Client: The target is a DZANK-type domain-containing protein from Chloroflexota.

Target sequence: MQTCSRCNAQAQDYESECPRCHASLAEFSATAVALRRLQTNARVANVRVVAEANACPACQQVAGTYAKDQAPHLPVPGCSCPNGCCCFYEPMLTEIYP

Starting minibinder: QSSSEITLREILAELRKQFPNESEFTIRQFYAAMIMFFMFGEEGYLPQGVEFKSGAEERAFRRLMRRLKRRYRRRYGSKFFHQ

Structure prediction before any mutation:
């Protein structure tokens, strides 16, 4: 499932555009915006993709720690979860505080 | 061990204490949201699929966020909140 950051409408994983405002979800989904914020912040070194314990095989395979510029995009392609991908990015700071 | 690792564990402990009936997955989502609020000022960010169960839960989360923000500003200064 995807959330549009412009209007908060929900979209299915397979939808490329927001059903309400037609924004590109590859760019303007909540998860896409979150990842871009993490990638552009010098204090973020790594990003963790977190999946539920009972996530589908595709999500479990993708879950893990990545250099911020190598983190996979969400939703996970090929996700078979009944309600779509629920993976999210967790920031991993080089230090939470200087 | 660095102070950042101690602070990370402390935030998770506070979240578990405040929300004892939430799953560990939801606690991790709350943690990610809280870090986004602290570091980037992303007050509207919630990880995909996170919704508060009630207005009371949302108020409790925001109250905890403000309390922890004040604590870490006092402890580490404003550098904690730089982008």
């Amino acid at each position: 499932m995807q959330t549009c950051s412009r209007c908060n409408a929900q979209a299915q994983d397979y939808e490329s555009e927001c059903p309400r405002c037609h924004a590109s979800l590859a760019e303007f989904s909540a998860t896409a915006v979150a990842l871009r914020r993490l990638q552009t912040n010098a204090r973020v070194a790594n990003v963790r993709v977190v999946a539920e314990a009972n996530a589908c095989p595709a999500c479990q395979q993708v879950a893990g720690t990545y250099a911020k510029d190598q983190a996979p995009h969400l939703p996970v392609p090929g996700c078979s979860c009944p309600n779509g991908c629920c993976c999210f990015y967790e920031p991993m700071l080089t230090e939470i505080y200087p | 061990q660095s102070s950042s690792e101690i602070t990370l564990r402390e935030i998770l402990a506070e979240l578990r204490k405040q929300f004892p009936n939430e799953s560990e997955f939801t606690i991790r989502q709350f943690y990610a949201a809280m870090i986004m609020f602290f570091m980037f000022g992303e007050e509207g960010y919630l990880p995909q699929g996170v919704e508060f169960k009630s207005g009371a839960e949302e108020r409790a989360f925001r109250r905890l966020m403000r309390r922890l923000k004040r604590r870490y500003r006092r402890r580490y200064g404003s550098k904690f909140f730089h982008q």

Consultant: All the structures and outcomes here are computed predictions, and none has been checked by experiment.

Client: How does the binder fare with I35Y/F40S?

Consultant: Both positions are in helix 2, where I35 rests against target P91 and F40 against target L38 and N41. Predicted affinity falls sharply relative to the start, our reference. Y35 keeps P91 and reaches target L93, but S40 has no lasting partner, and binder M36 loses target A34. Removing the large nonpolar ring is a likely cause, though the tyrosine may share the blame.

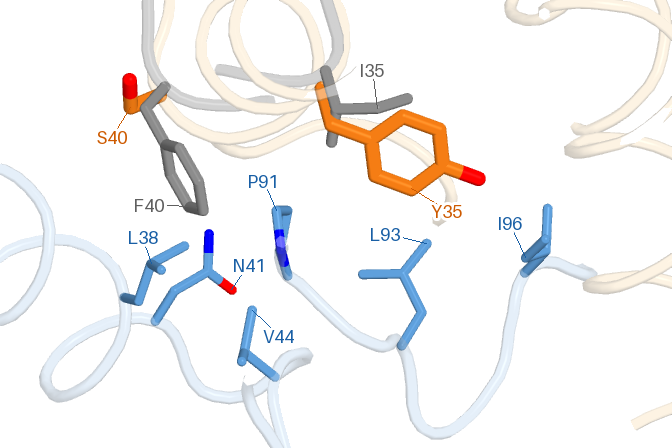
I35Y/F40S, with old side chains in gray, new ones in orange, and target residues including L38, N41, P91 and L93 in blue. Here and below, any dashes link polar atoms that lie close in one sampled model; the description keeps to bonds found in a majority of the models.

Client: What about F25R/E42D?

Consultant: F25, in helix 2, lies across target V50, A51, E52, C86 and F88, while E42, in helix 3, forms a salt bridge with target R37. This mutant underperforms in silico. R25 pairs with E52 and hydrogen-bonds to the C86 backbone but gives up the rest of the patch, and the shorter D42 loses R37. The new polar bonds apparently cannot cover those losses.

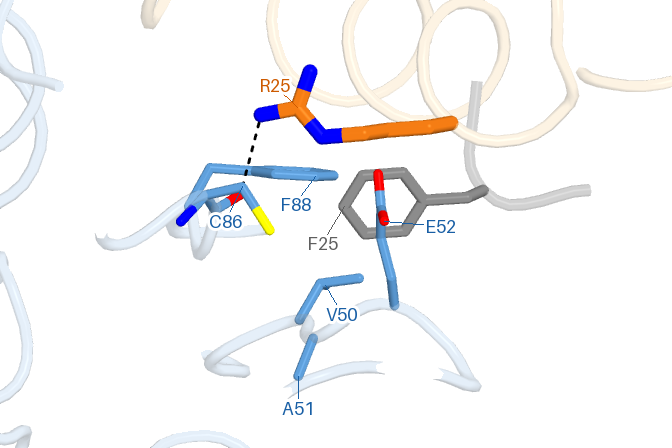
F25R beside target V50, A51, E52, C86 and F88.

Client: And L8K/Q29K?

Consultant: L8, in helix 1, has no regular contact with the target, and Q29, in helix 2, leans on target F88. Predicted affinity rises, so this mutant becomes the reference. K8 forms a salt bridge with target E90, while K29 stays against F88. Matching that acid with a positive charge is a plausible explanation, but neither change is tested alone.

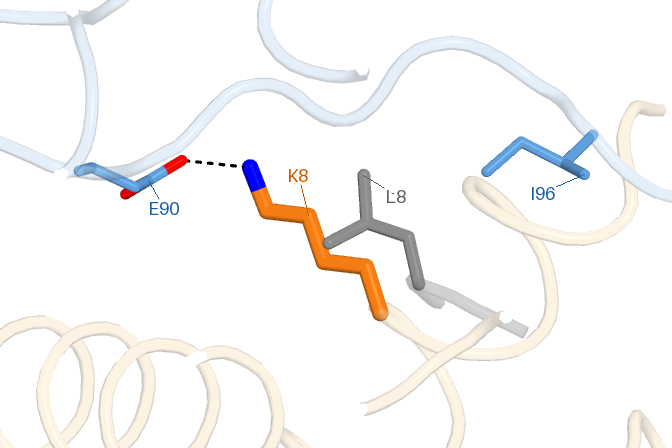
L8K with target E90 and I96.

Client: What happens with K8N/F80I?

Consultant: K8 holds that salt bridge, and F80, in the binder's end loop, lies against target L93 and Y97. The mutant underperforms the reference in silico by a wide margin. N8 makes only a neutral hydrogen bond to E90, and I80 just grazes target R43 and L93. Losing the charge pair, the aromatic surface or both could account for the drop.

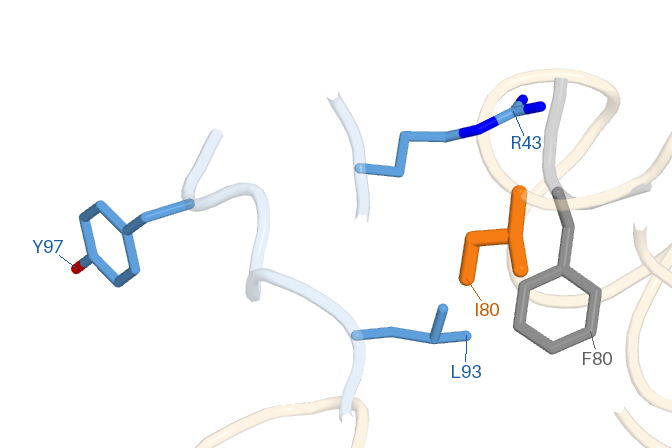
F80I near target R43, L93 and Y97.

Client: How about Q48F alone?

Consultant: In the reference, Q48 of helix 3 touches target T31, A34, F88 and Y89, and hydrogen-bonds to the Y89 backbone. The change lowers predicted affinity. F48 still meets A34, F88 and Y89, but its ring cannot supply that hydrogen bond, which suggests that the amide suits this spot better than nonpolar bulk.

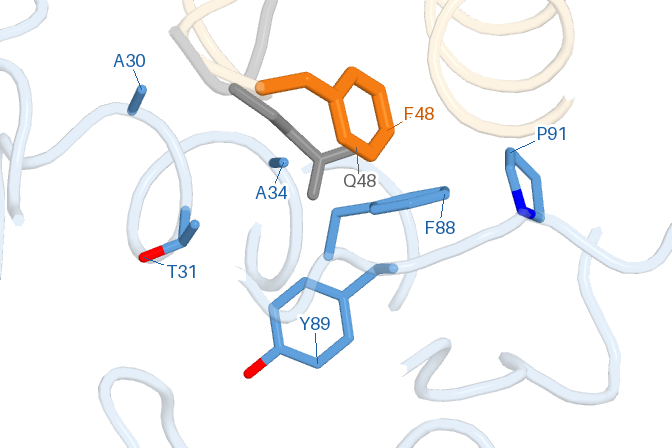
Q48F among target T31, A34, F88 and Y89.

Client: And S2Y/Q48I?

Consultant: S2, in the binder's opening loop, has no consistent partner, while Q48 has the contacts just described. In silico, the pair underperforms. Y2 reaches target E95, but I48 only brushes target Y89 and lacks the backbone bond. As with phenylalanine, losing glutamine's contacts is the likely cost, although Y2 could contribute.

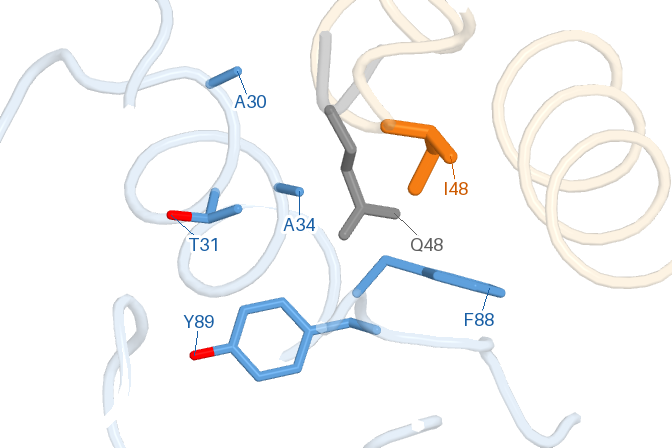
Q48I with target T31, A34, F88 and Y89.

Client: What does A32L do?

Consultant: A32, in helix 2, sits against target F88 and E90. Predicted affinity falls steeply. L32 retains only F88, and its binder neighbors suffer too: I35 loses target P91 and L93, and M36 loses target L38. There is probably room for little more than a methyl group here, so leucine props the helix away from the target.

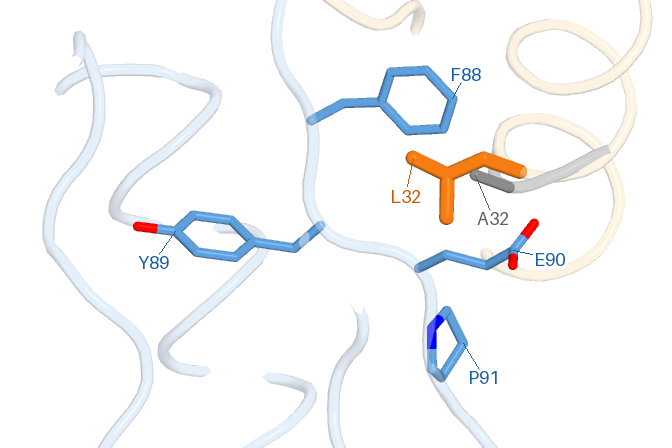
A32L facing target F88, Y89, E90 and P91.

Client: What about P47L?

Consultant: P47, in helix 3, makes no sustained target contact in the reference. The mutant outperforms in silico and becomes the new reference. L47 settles against A30, V33 and A34 on a target helix. These small nonpolar residues offer a surface that leucine can cover, which probably explains the gain. Removing a proline may also steady the binder's helix.

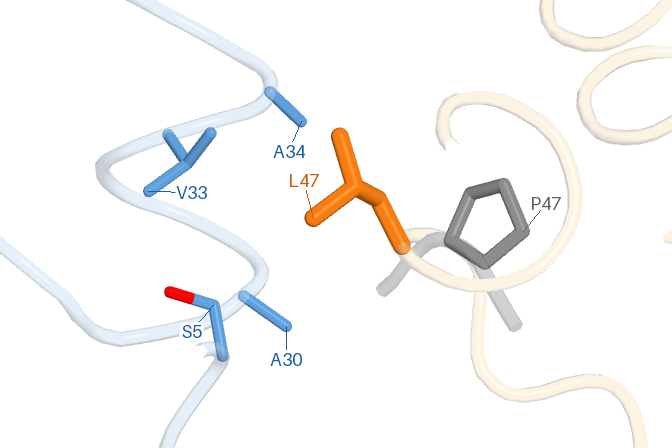
P47L beside target A30, V33 and A34.

Client: And S2L?

Consultant: Binder S2 now makes only glancing contact with target E95. Predicted affinity is essentially unchanged, so the reference keeps serine. L2 finds no lasting partner, presumably because this end of the chain offers leucine little chance of burial.

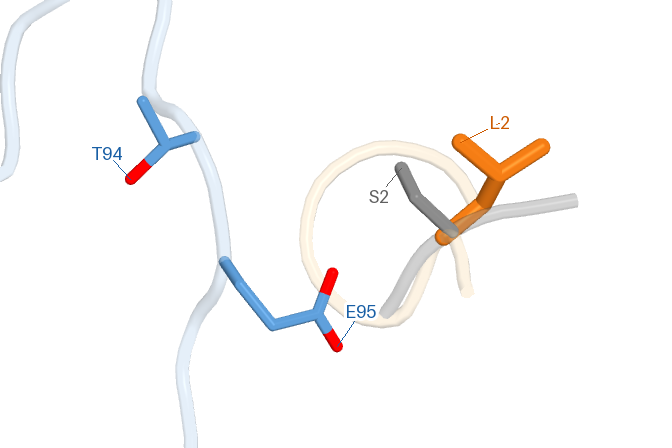
S2L near target T94 and E95.

Client: How does K29E/M39R fare?

Consultant: Both are in helix 2, with K29 against target F88 and M39 among target N41, V44 and L93. There is a large fall in predicted affinity. The mutant cannot be placed reliably on the target, so there are no new contacts to interpret. Arginine may be unwelcome in a mostly nonpolar site, and glutamate may be repelled by the target's acidic residues, but both ideas are conjecture.

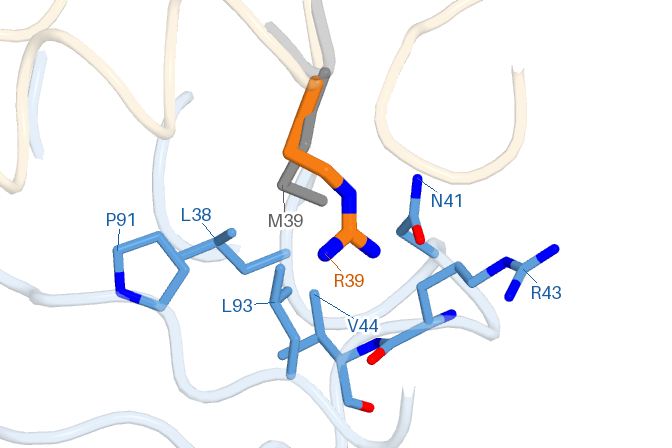
M39R, overlaid on the earlier design's pose, with target N41, V44, P91 and L93.

Client: What about A32L/F40N?

Consultant: Binder A32 meets target F88 and E90, and binder F40 covers target R37, L38 and N41. This mutant underperforms badly in silico, and its position on the target is uncertain too. Since A32L is very costly alone, the result says little about asparagine at 40.

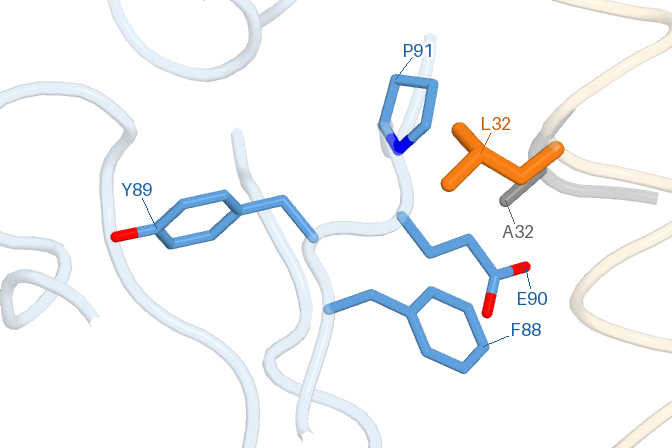
A32L with target F88, Y89, E90 and P91.

Client: And F40S/K79Q?

Consultant: F40 covers that same patch, while K79, in the binder's end loop, sits near the like charge of target R43. Predicted affinity drops far below the reference. Q79 removes the repulsion and has a backbone hydrogen bond with R43, but S40 hardly reaches target R37. Binder E43 also loses its salt bridge to R37, and binder M39 loses target L93. The missing ring is the likelier cause, given the other mutants lacking F40, though each carries a second change.

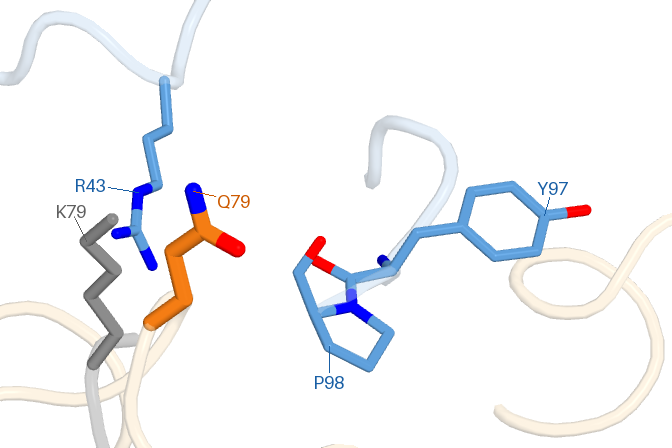
K79Q near target R43, Y97 and P98.

Client: What happens with F25Y/L47E?

Consultant: Binder F25 spans target V50, A51, E52, C86 and F88, and binder L47 covers target A30, V33 and A34. The mutant roughly matches the reference in silico and is not carried forward. Y25 loses V50 but hydrogen-bonds to the C86 backbone. E47 keeps leucine's partners and adds a salt bridge to target R37, while binder Q48 loses its bond to target Y89. Both changes may be tolerated, or one may offset the other.

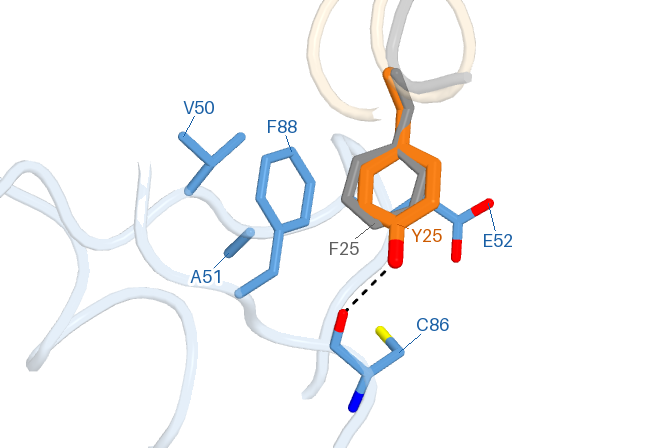
F25Y beside target V50, A51, E52, C86 and F88.

Client: How about S4N/L47F?

Consultant: S4, in helix 1, touches target L93 and I96 and hydrogen-bonds to the L93 backbone. L47 lies on target A30, V33 and A34. Here predicted affinity falls. N4 bonds to the backbones of target L93 and T94 and touches E95, but F47 keeps only A34, and binder T7 loses I96. The rigid ring may fit less well than leucine, or asparagine may shift helix 1.

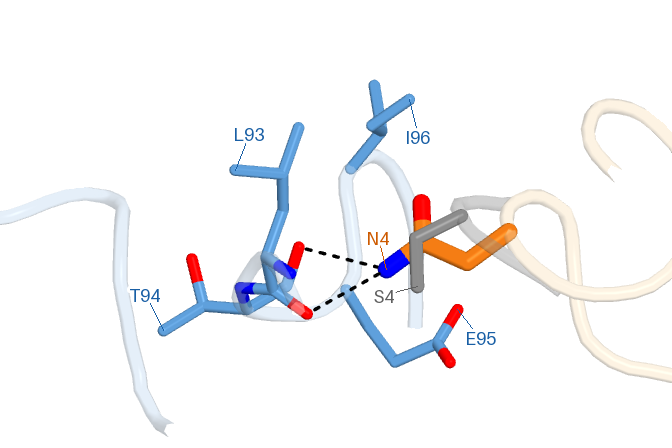
S4N alongside target L93, T94, E95 and I96.

Client: And M36E/Q48K?

Consultant: M36, in helix 2, nestles among target A34, L38 and P91, and Q48 bonds to the target's Y89 backbone. The combination underperforms in silico. E36 merely skims A34, while K48 instead touches target A30 and hydrogen-bonds to target N8. A carboxylate is costly to bury among nonpolar residues, so M36E is a reasonable suspect, though other replacements of Q48 also lose ground.

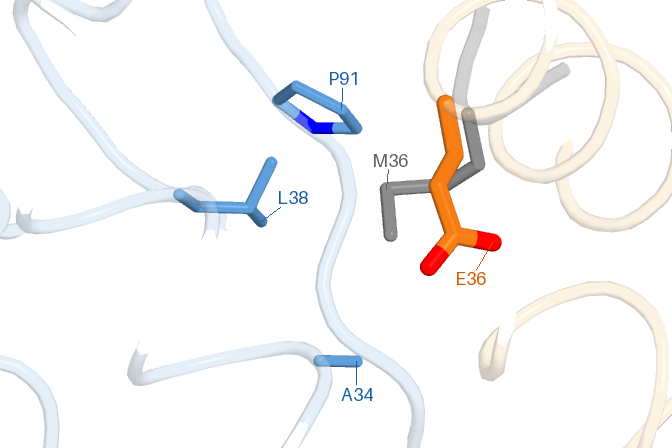
M36E facing target A34, L38 and P91.

Client: What about M36Q/K79R?

Consultant: Binder M36 occupies that same nonpolar site, and binder K79 is close to target R43. Predicted affinity falls with this pair as well. Q36 retains only target P91, while R79 makes a backbone hydrogen bond with R43. Even an uncharged polar group seems a poor substitute for methionine, although the effect of K79R cannot be separated out.

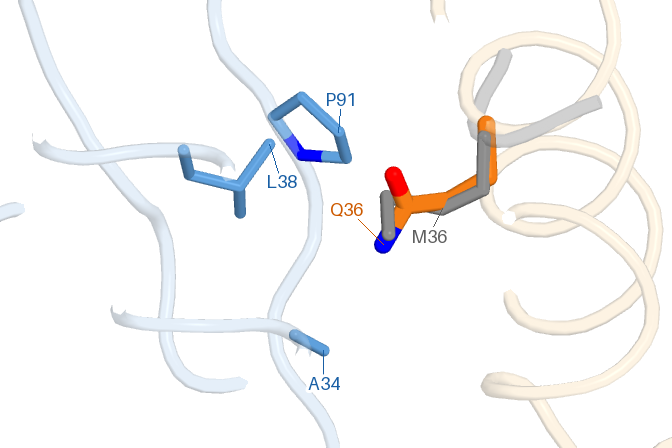
M36Q with target A34, L38 and P91.

Client: How does T7M/F30Y fare?

Consultant: T7, in helix 1, touches target I96, and F30, in helix 2, has no persistent target contact. This mutant outperforms the reference in silico and replaces it. M7 still meets I96, and Y30 remains without a target partner. Elsewhere, binder S3 gains a hydrogen bond to the target's Y97 backbone and binder M39 reaches target P91, while some other contacts lapse. Methionine may cover I96 better or favor the helix more than threonine does, but the contacts do not clearly explain the gain.

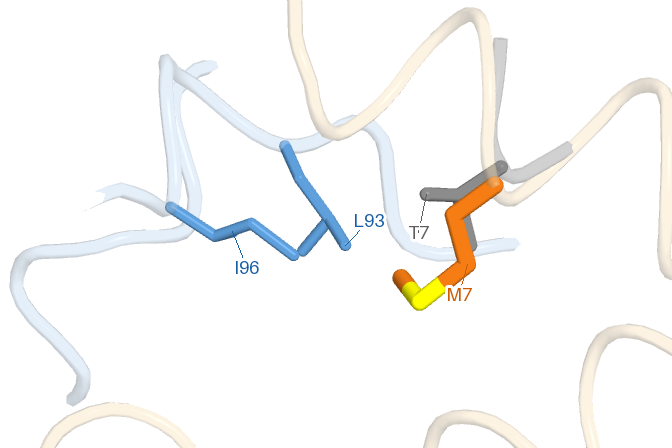
T7M near target L93 and I96.

Client: And M39L/L47E?

Consultant: Binder M39 now touches target V44, P91 and L93, and binder L47 still covers target A30, V33 and A34. Predicted affinity falls. L39 keeps only L93, and E47 trades A30 for a salt bridge with target R37. Binder S4 also loses its hold on L93. Since L47E causes no net loss alongside F25Y, the shorter, branched leucine at 39 is the more likely cause.

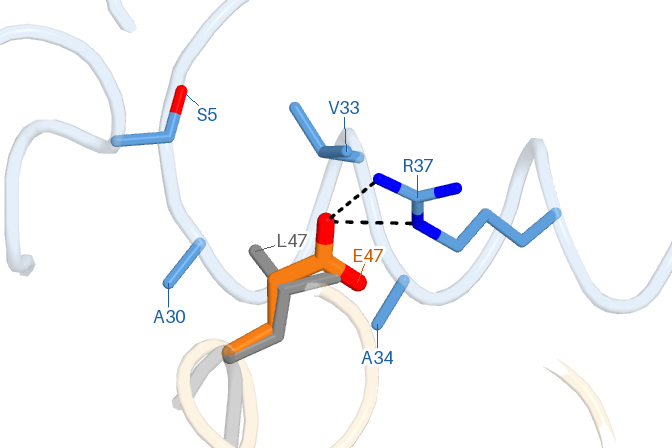
L47E beside target A30, V33, A34 and R37.

Client: Which design is best overall?

Consultant: The one carrying T7M/L8K/Q29K/F30Y/P47L. It far outperforms the start in silico, and its interface is predicted with confidence.

Its sequence: QSSSEIMKREILAELRKQFPNESEFTIRKYYAAMIMFFMFGEEGYLLQGVEFKSGAEERAFRRLMRRLKRRYRRRYGSKFFHQ

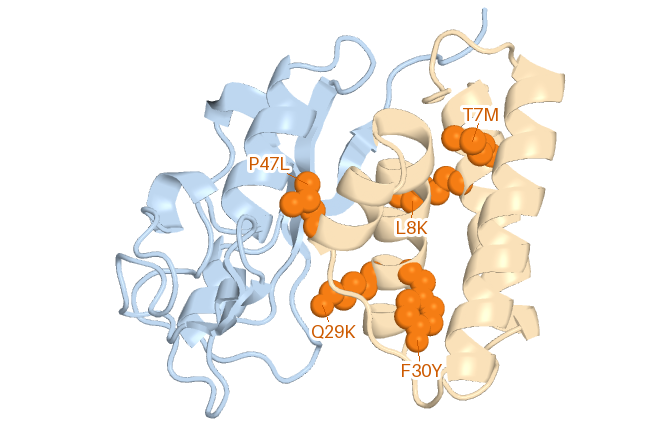
The whole final complex, with the target in pale blue, the binder in pale orange, and side chains that differ from the start as orange spheres.

Client: So what does this target want from a binder?

Consultant: The predictions favor a largely nonpolar face on binder helix 2. That means an aromatic ring at 25 over target A51, E52 and F88, a small alanine at 32, and isoleucine at 35 against target P91 and L93. Flexible methionines suit 36, by target A34 and L38, and 39, by target V44, P91 and L93, with phenylalanine at 40 covering target R37, L38 and N41.

Around that core, they favor leucine at 47 on target A30, V33 and A34, a positive charge at 8 for target E90, and methionine at 7 and phenylalanine at 80 near target I96. Glutamine is preferred at 48, though it has no regular target contact in the final model. The evidence is most direct at 32, 47 and 48, where single changes isolate the effect. The other preferences are inferred from paired changes.

The predictions argue against bulk at 32, polar or charged replacements at 36, 39 and 40, and giving up broad nonpolar contact merely to gain a salt bridge.